# Reading an Interface One Substitution at a Time: A Minibinder Against a DNA-Repair Methyltransferase

The target is methylated-DNA–[protein]-cysteine S-methyltransferase from a Syntrophomonadaceae bacterium.

Target sequence: MKEAFRQLELYLAGKLKRFDLPLKAEGTPFMKKVWEKLVEVPYGTTASYKDLAIASGNPKAVRAVGMANARNPIAIFIPCHRIIGTNGKLVGYGGGLELKTWLLDMEASHSLEELPGR

Starting binder sequence: SAEEERAKGQILANYAKLYVMLKKGKFSKKEIRKIVKKILKNVKKLSKEDQEDALEEVKKLLKELEEANQ

The two are predicted to dock like this:
């Protein structure tokens, strides 16, 4: 578990933007698809629940995406904090909305530093 | 196991909460103790090696929080 902590600390400090860990998350095939697509949401960006439903192969499965996000066993490493409501509202997060807000703000601040074509 | 993976996720999320408290410089001993209790409950669900890793990292962060709270 040492490597997980090492990468987490670097990420929280804004020094790591992609995790390189063997992640194992148990769930239904659809849940695993949602988590796979979540991992693809770029650092410093967000996606809606609808975006994830489309990306996961069932545009009508918004509620099932919400359930998969709530059952994410490895928060931050599977970046469930990057999903927001369609109207931009922050909705439930297993680690609490305070943590979600902080993570999004931290990522946004370090994304501007990474955009060379500003 | 699924329970063990959830426990790892809980420990890491709560560690992140402590880290955020340190960075904001605003925290209470009551809130810290609440977070630590949740971490320790989940640590007991891990292998001994993972328990030692988690406890080492949490202890380091708590020391920084105690020093910052002086």
């Amino acid at each position: 578990m040492k490597e997980a902590f090492r990468q987490l600390e670097l990420y929280l400090a804004g020094k790591l933007k992609r995790f390189d860990l063997p992640l194992k998350a148990e769930g239904t095939p659809f849940m695993k698809k949602v988590w796979e697509k979540l991992v693809e949401v770029p650092y410093g960006t967000t996606a809606s629940y609808k975006d994830l439903a489309i990306a996961s192969g069932n545009p009508k499965a918004v509620r099932a995406v919400g359930m998969a996000n709530a059952r994410n066993p490895i928060a931050i490493f599977i970046p469930c904090h990057r999903i927001i409501g369609t109207n931009g509202k922050l909705v439930g997060y297993g680690g609490g909305l305070e943590l979600k807000t902080w993570l999004l703000d931290m990522e946004a601040s370090h994304s501007l530093e990474e955009l060379p074509g500003r | 196991s699924a329970e063990e993976e959830r426990a790892k996720g809980q420990i890491l999320a709560n560690y992140a909460k402590l880290y955020v408290m340190l960075k904001k410089g605003k925290f209470s001993k009551k809130e810290i103790r609440k977070i630590v209790k949740k971490i320790l409950k989940n640590v007991k669900k891990l292998s001994k090696e993972d328990q030692e890793d988690a406890l080492e990292e949490v202890k380091k962060l708590l020391k920084e929080l105690e020093e910052a709270n002086q």

Every structure and every binding effect described here is a computed prediction, not a measurement.

## Step 1: D53N

Here's what D53N is predicted to do to the starting binder, which serves as the first running best: it keeps affinity about unchanged. Binder residue D53 sits on helix 3, where its side chain hydrogen-bonds to the backbone of target M1 and rests against target K2. N53 is the same size but carries no charge. In the model it stays against K2 and loses the hydrogen bond to M1. That bond probably contributes little on its own at this edge of the interface. The running best keeps D53.

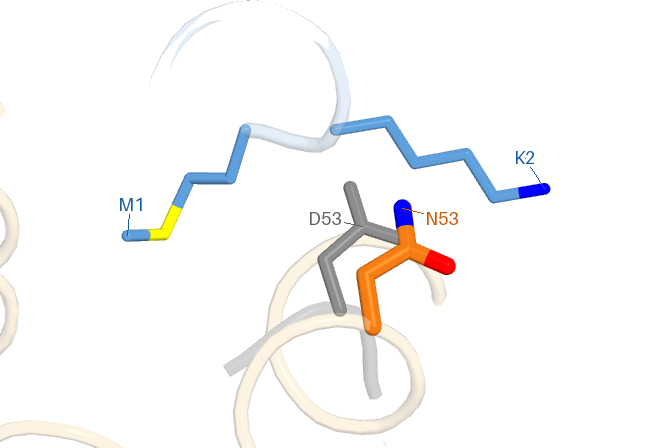
Close-up of D53N, with the old side chain in gray, the new one in orange, and target residues M1 and K2 in blue. These views use one predicted model apiece and draw its polar contacts as dashes; the description keeps to bonds found in a majority of the models.

## Step 2: Y19L

Think of Y19L as a predicted downgrade to binding. Y19 is on the binder's helix 1, its ring lying against target residues L12 and W102. L19 still reaches target L12 and now touches target E9, but its contact with W102 is gone. Leucine is greasy enough for this surface, yet it is smaller than tyrosine and has no aromatic ring. The likely cost is the lost coverage of W102, a large aromatic residue that rewards a broad partner. The running best keeps Y19.

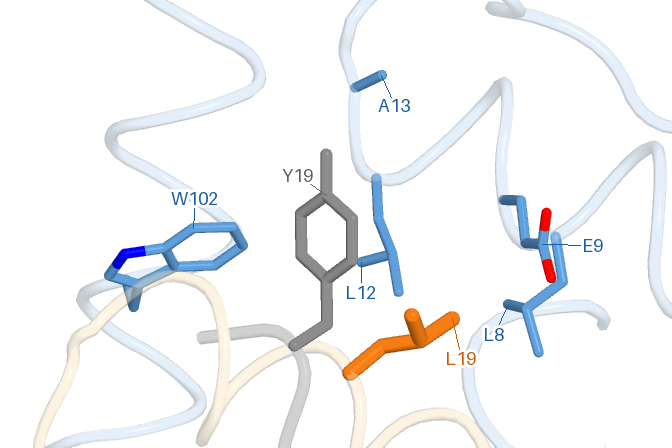
Close-up of Y19L beside target residues L8, E9, L12, A13 and W102.

## Step 3: E57I

The binder bearing E57I is predicted to perform about like the running best. E57, on the binder's helix 3, lies against target F5 but also sits near target E9, and two negative charges repel. I57 removes that clash of charges and keeps the contact with F5. Nearby, binder D53 gains a salt bridge with target K2. All of this looks favorable on paper, yet the predicted affinity hardly moves, so the repulsion from E9 is probably mild. The running best keeps E57.

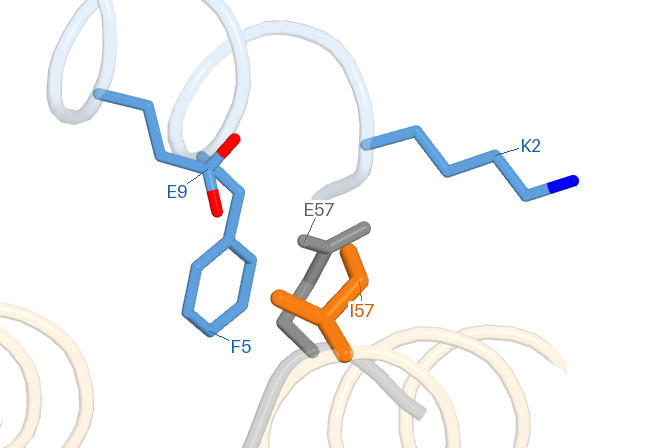
Close-up of E57I beside target residues K2, F5 and E9.

## Step 4: E5T and L12Y

Here's what E5T and L12Y together are predicted to do to this binder: they raise affinity. Both positions are on helix 1. E5 makes only marginal contact with target K24 and P73, whereas T5 settles against target P73 and I74. L12 already sits in a greasy patch formed by target M1, F5, L8 and F77. Y12 keeps all four contacts and adds target A4 and I74. Around it, binder Y15 gains contact with target L8 and L12, and binder L46 with target M1. A larger aromatic side chain plausibly fills this patch better, but the two substitutions arrive together, so neither can be credited alone. Both are carried forward, and the running best now has T5 and Y12.

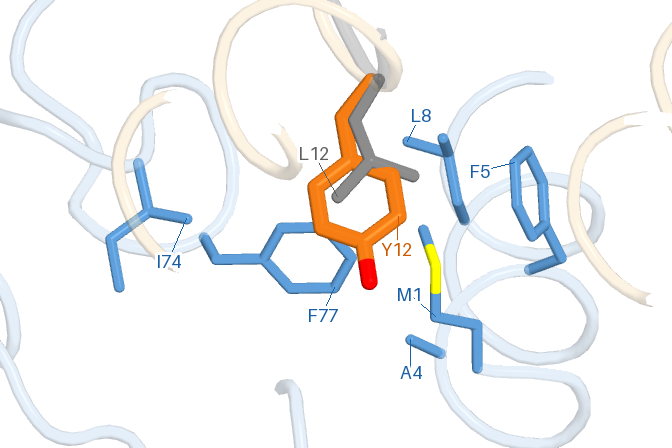
Close-up of L12Y beside target residues M1, A4, F5, L8, I74 and F77.

## Step 5: V20M

Think of V20M as a roughly neutral substitution for binding, by prediction. V20 is on the binder's helix 1 and lies against target W102. The longer M20 keeps that contact and extends to target E98 and L99, while binder K24 also comes to rest on W102. More contacts do not translate into a better prediction here. One possible reading is that valine already covers W102 well enough for the extra reach to add little. The running best keeps V20.

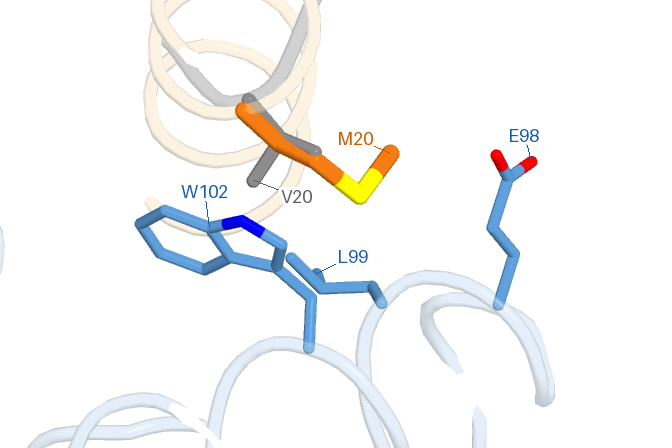
Close-up of V20M beside target residues E98, L99 and W102.

## Step 6: D53E and A54M

The binder bearing D53E and A54M is predicted to underperform the running best. These neighbors sit on helix 3. D53 hydrogen-bonds to the backbone of target M1 and forms a salt bridge with target K2; E53 keeps the negative charge but merely lies against both residues. A54 touches target M1 and F5, and the much bulkier M54 touches the same two, gaining no new partner. Meanwhile, binder Y12 and L46 lose their contacts with M1, and binder D50 loses its hydrogen bond to the M1 backbone. The added bulk may disturb the fit around M1, though the pair cannot be separated. The running best keeps D53 and A54.

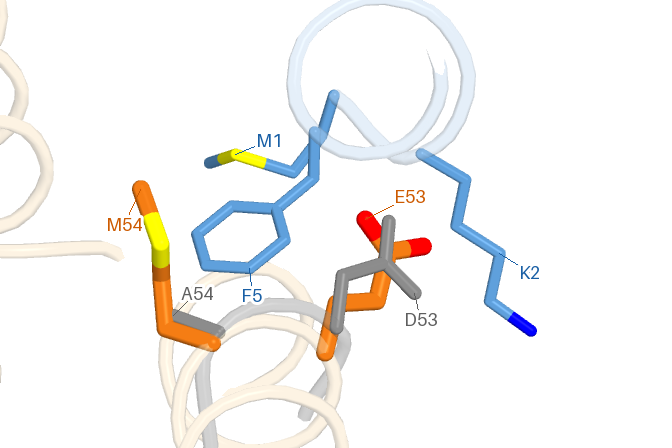
Close-up of D53E and A54M beside target residues M1, K2 and F5.

## Step 7: K17I and E57A

Here's what K17I and E57A together are predicted to do to this binder: they leave affinity about unchanged. K17, on helix 1, rests on target G95; I17 makes only faint contact with target G95 and L99. On helix 3, A57 keeps E57's contact with target F5 while removing the negative charge near target E9. Binder K60 then forms a salt bridge with E9, and binder D53 touches target M1. The gains and losses may offset each other, or each may simply be small. The running best keeps K17 and E57.

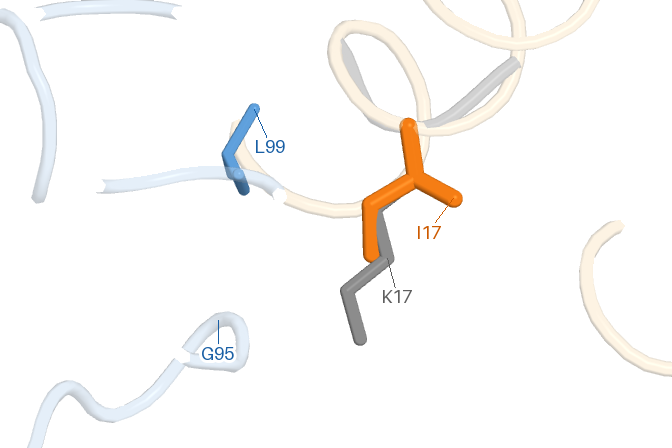
Close-up of K17I beside target residues G95 and L99.

## Step 8: R6M and V20N

Think of R6M and V20N, taken together, as a predicted downgrade to binding. Both are on the binder's helix 1. R6 lies against target P73, and M6 does the same. V20 lies against target W102; N20 stays there and adds a hydrogen bond to it. Even so, binder A16 loses target L99 and binder K23 loses W102. A polar amide is probably a poorer neighbor for this greasy surface than valine, even with a hydrogen bond, but R6M changes at the same time and may share the blame. The running best keeps R6 and V20.

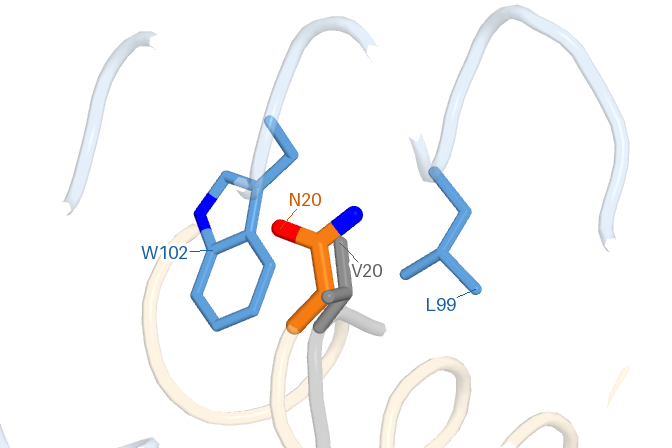
Close-up of V20N beside target residues L99 and W102.

## Step 9: I11K

The binder bearing I11K is predicted to underperform the running best by a wide margin. I11 is on helix 1 and only grazes target F5, so its direct role looks minor. K11 actually gains contact with target M1. The losses are in its neighbors: binder T5 leaves target I74, while binder K8 and Y12 leave M1. These changes seem modest for so large a predicted drop. A greasy side chain with little target contact may be supporting the binder's own fold, where a charge would be unwelcome, but the contacts do not show this. The running best keeps I11.

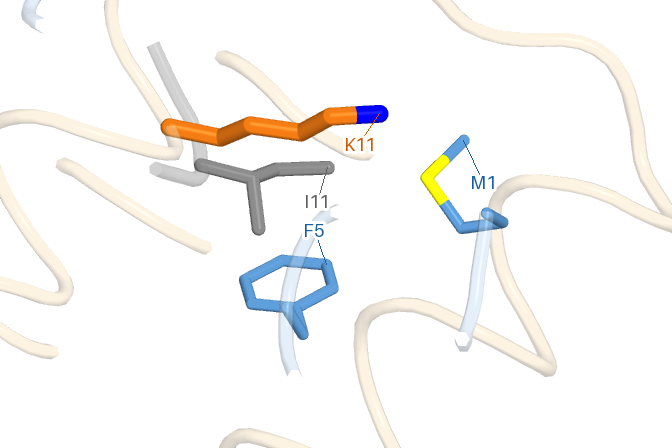
Close-up of I11K beside target residues M1 and F5.

## Step 10: R6F and A16W

Here's what R6F and A16W together are predicted to do to this binder: they lower affinity. On helix 1, F6 keeps R6's contact with target P73. A16 is a small residue set against target L12 and L99; W16 holds both and adds target I76 and L103. Binder K17 shifts from target G95 to L99, and binder D53 loses its salt bridge with target K2. The tryptophan gains partners, but its size may force adjustments nearby that cost more than they return. R6F cannot be ruled out as a contributor. The running best keeps R6 and A16.

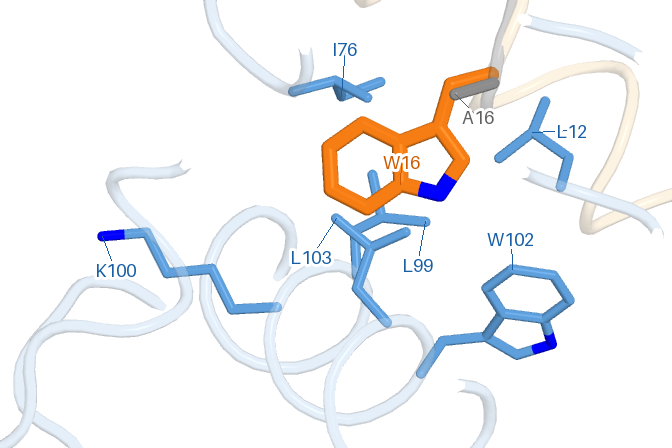
Close-up of A16W beside target residues L12, I76, L99, K100, W102 and L103.

## Step 11: K59S

Think of K59S as a roughly neutral substitution for binding, by prediction. K59 is on the binder's helix 3 and has no steady contact with the target; neither does S59. The salt bridges from binder D53 and E56 to target K2 disappear in this model, yet the prediction barely responds. Those charge pairs, near the edge of the interface, are probably worth little. The running best keeps K59.

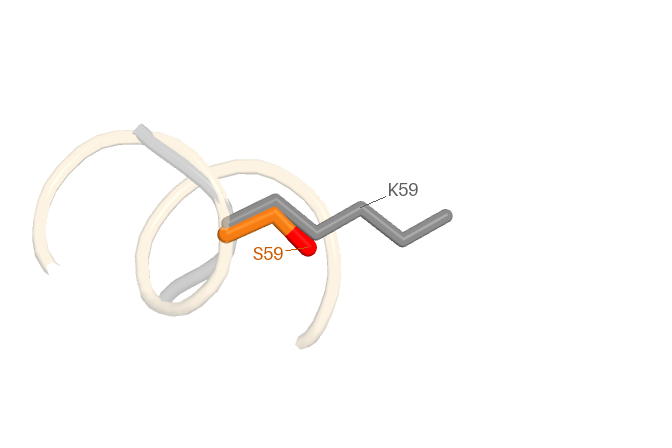
Close-up of K59S, with no target residue close enough to be drawn.

## Step 12: K17R

The binder bearing K17R is predicted to perform about like the running best. On helix 1, K17 rests on target G95. R17 keeps that contact and the positive charge, and its side chain adds a hydrogen bond to the G95 backbone. The extra bond makes no clear difference, perhaps because a long, flexible, charged side chain gains little by being held in place. The running best keeps K17.

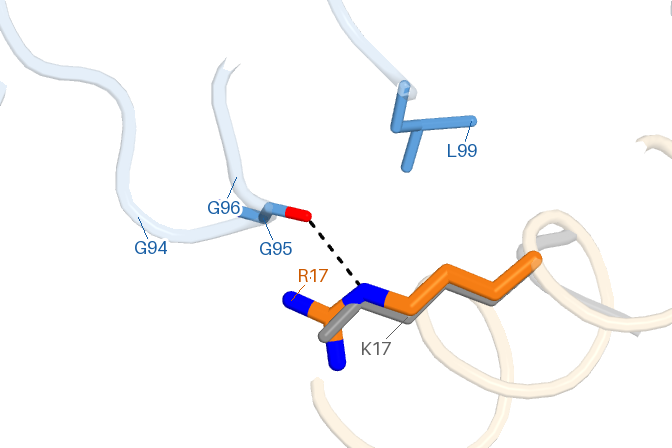
Close-up of K17R beside target residues G94, G95, G96 and L99.

## Step 13: K24I

Here's what K24I is predicted to do to this binder: it keeps affinity about unchanged. K24, on helix 1, forms a salt bridge with target E98. I24 cannot, and it only skims target W102. Losing an opposite-charge pair might be expected to hurt, but the prediction suggests that this one contributes little, as can happen when water competes for the charges. The running best keeps K24.

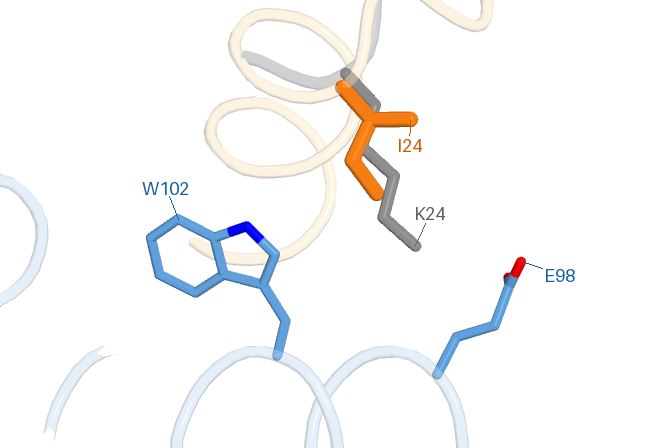
Close-up of K24I beside target residues E98 and W102.

## Step 14: K17I and N69S

Think of K17I and N69S, taken together, as roughly neutral for binding, by prediction. K17 returns to isoleucine on helix 1, this time beside a change near the binder's far end. As before, I17 trades the contact with target G95 for a faint touch on target G95 and L99. N69, on helix 3, has no steady target contact, and neither does S69. The salt bridge between binder D53 and target K2 is also lost. Position 17 again appears tolerant. The running best keeps K17 and N69.

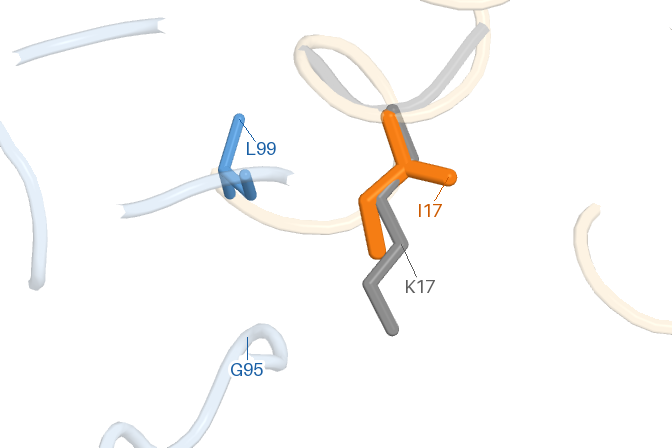
Close-up of K17I, in the variant that also carries N69S, beside target residues G95 and L99.

## Step 15: A16R and K23E

The binder bearing A16R and K23E is predicted to underperform the running best by a wide margin. In the running best, A16 nestles against target L12 and L99, and K23 lies along target W102, both from helix 1. For the variant, the model cannot settle on a reliable way of docking, so no new contacts can be described. R16 would bring bulk and a positive charge to a small, greasy contact, and that is a plausible source of trouble. K23E reverses a charge at the same time, so its share is unknown. The running best keeps A16 and K23.

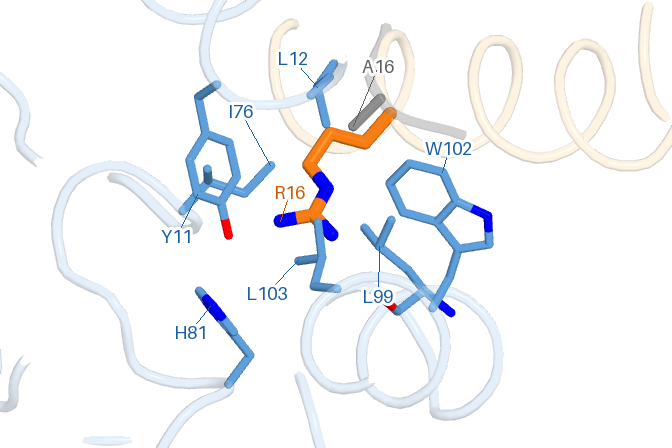
Close-up of A16R, with the variant laid onto the earlier design's pose, beside target residues Y11, L12, I76, H81, L99, W102 and L103.

## Step 16: V20A

Here's what V20A is predicted to do to this binder: it keeps affinity about unchanged. V20, on helix 1, lies against target W102, and the smaller A20 still does. Around it, binder K17 reaches target L99, Y19 touches target A13, and K24 rests on W102. With alanine, valine and methionine all predicted to be about equal here, the size of a nonpolar side chain seems to matter little at position 20. The running best keeps V20.

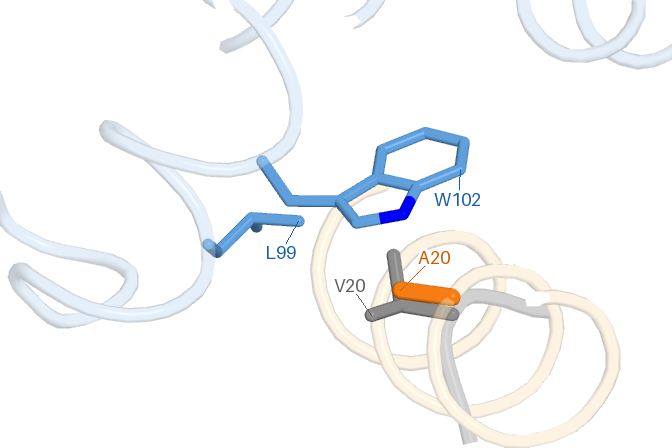
Close-up of V20A beside target residues L99 and W102.

## Step 17: E56D

Think of E56D as a roughly neutral substitution for binding, by prediction. E56, on the binder's helix 3, forms a salt bridge with target K2. D56 has the same charge on a shorter side chain and makes no steady contact with the target. Its lost reach seems to cost little, which suggests that this salt bridge is not a major support. The running best keeps E56.

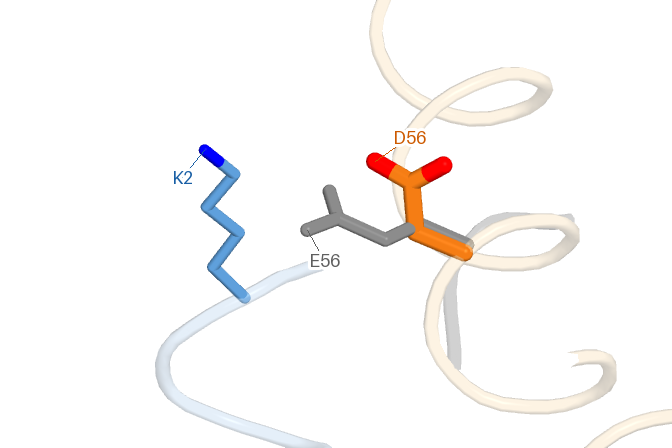
Close-up of E56D beside target residue K2.

## Step 18: A13L

The binder bearing A13L is predicted to outperform the running best. A13 is on helix 1 and barely reaches target L99. L13 lies firmly against L99 and adds target Y93 and G95. Binder D53 loses its salt bridge with target K2, but the prediction still improves. Here a larger greasy side chain probably covers nonpolar surface that alanine leaves exposed. As the only substitution in this step, A13L can take the credit for the predicted gain. It is carried forward.

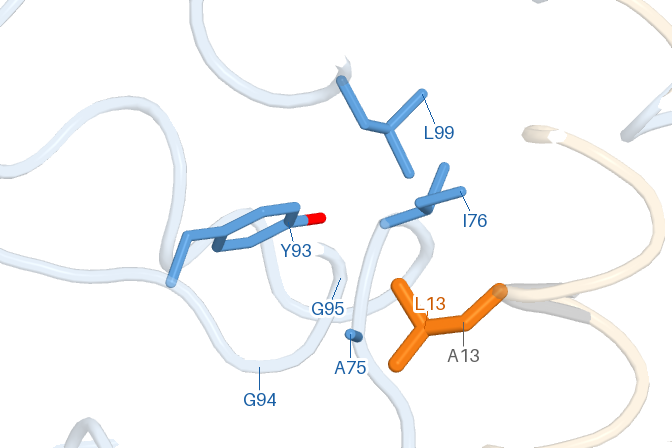
Close-up of A13L beside target residues A75, I76, Y93, G94, G95 and L99.

## The final design

The overall best is the binder with E5T, L12Y and A13L, predicted to bind far better than the starting design.

Final binder sequence: SAEETRAKGQIYLNYAKLYVMLKKGKFSKKEIRKIVKKILKNVKKLSKEDQEDALEEVKKLLKELEEANQ

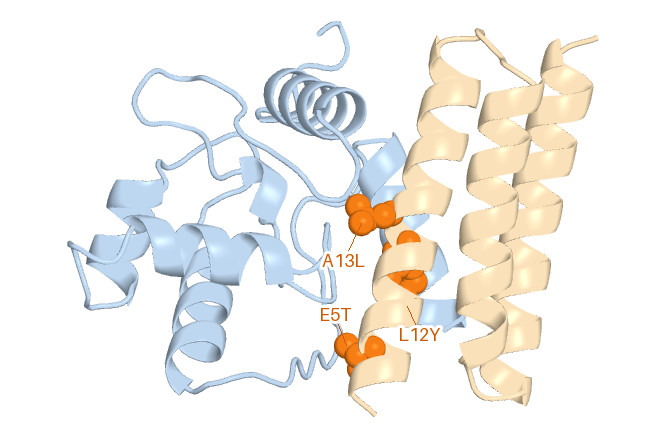
The whole final complex, with the target in pale blue, the binder in pale orange, and the side chains that differ from the start as orange spheres.

## What this target wants from a binder

The predictions favor a helix that lays greasy and aromatic side chains across the target's nonpolar surface. Binder helix 1 carries most of this interface. Position 12 suits a large aromatic residue among target M1, A4, F5, L8, I74 and F77, although Y12's benefit was seen only alongside T5. Position 13 favors leucine against target Y93, G95 and L99. Position 19 favors tyrosine over leucine, probably for its coverage of target W102.

Extra size is not always welcome. Position 16 seems to want a small residue: both tryptophan and arginine accompany predicted losses there, though each came with a second substitution. Position 20 accepts alanine, valine or methionine, while asparagine is suspect, with the same caution. Position 11 should stay greasy, even though it hardly touches the target.

The charged rim looks forgiving. Changes at positions 17, 24 and 56 leave the predictions about level, as does D53N, so salt bridges and single hydrogen bonds there are poor places to seek large gains. Position 57 also tolerates the loss of its negative charge near target E9. Around target M1, the predictions advise against combining a longer acid at position 53 with a bulky residue at 54, though which one does the harm remains open.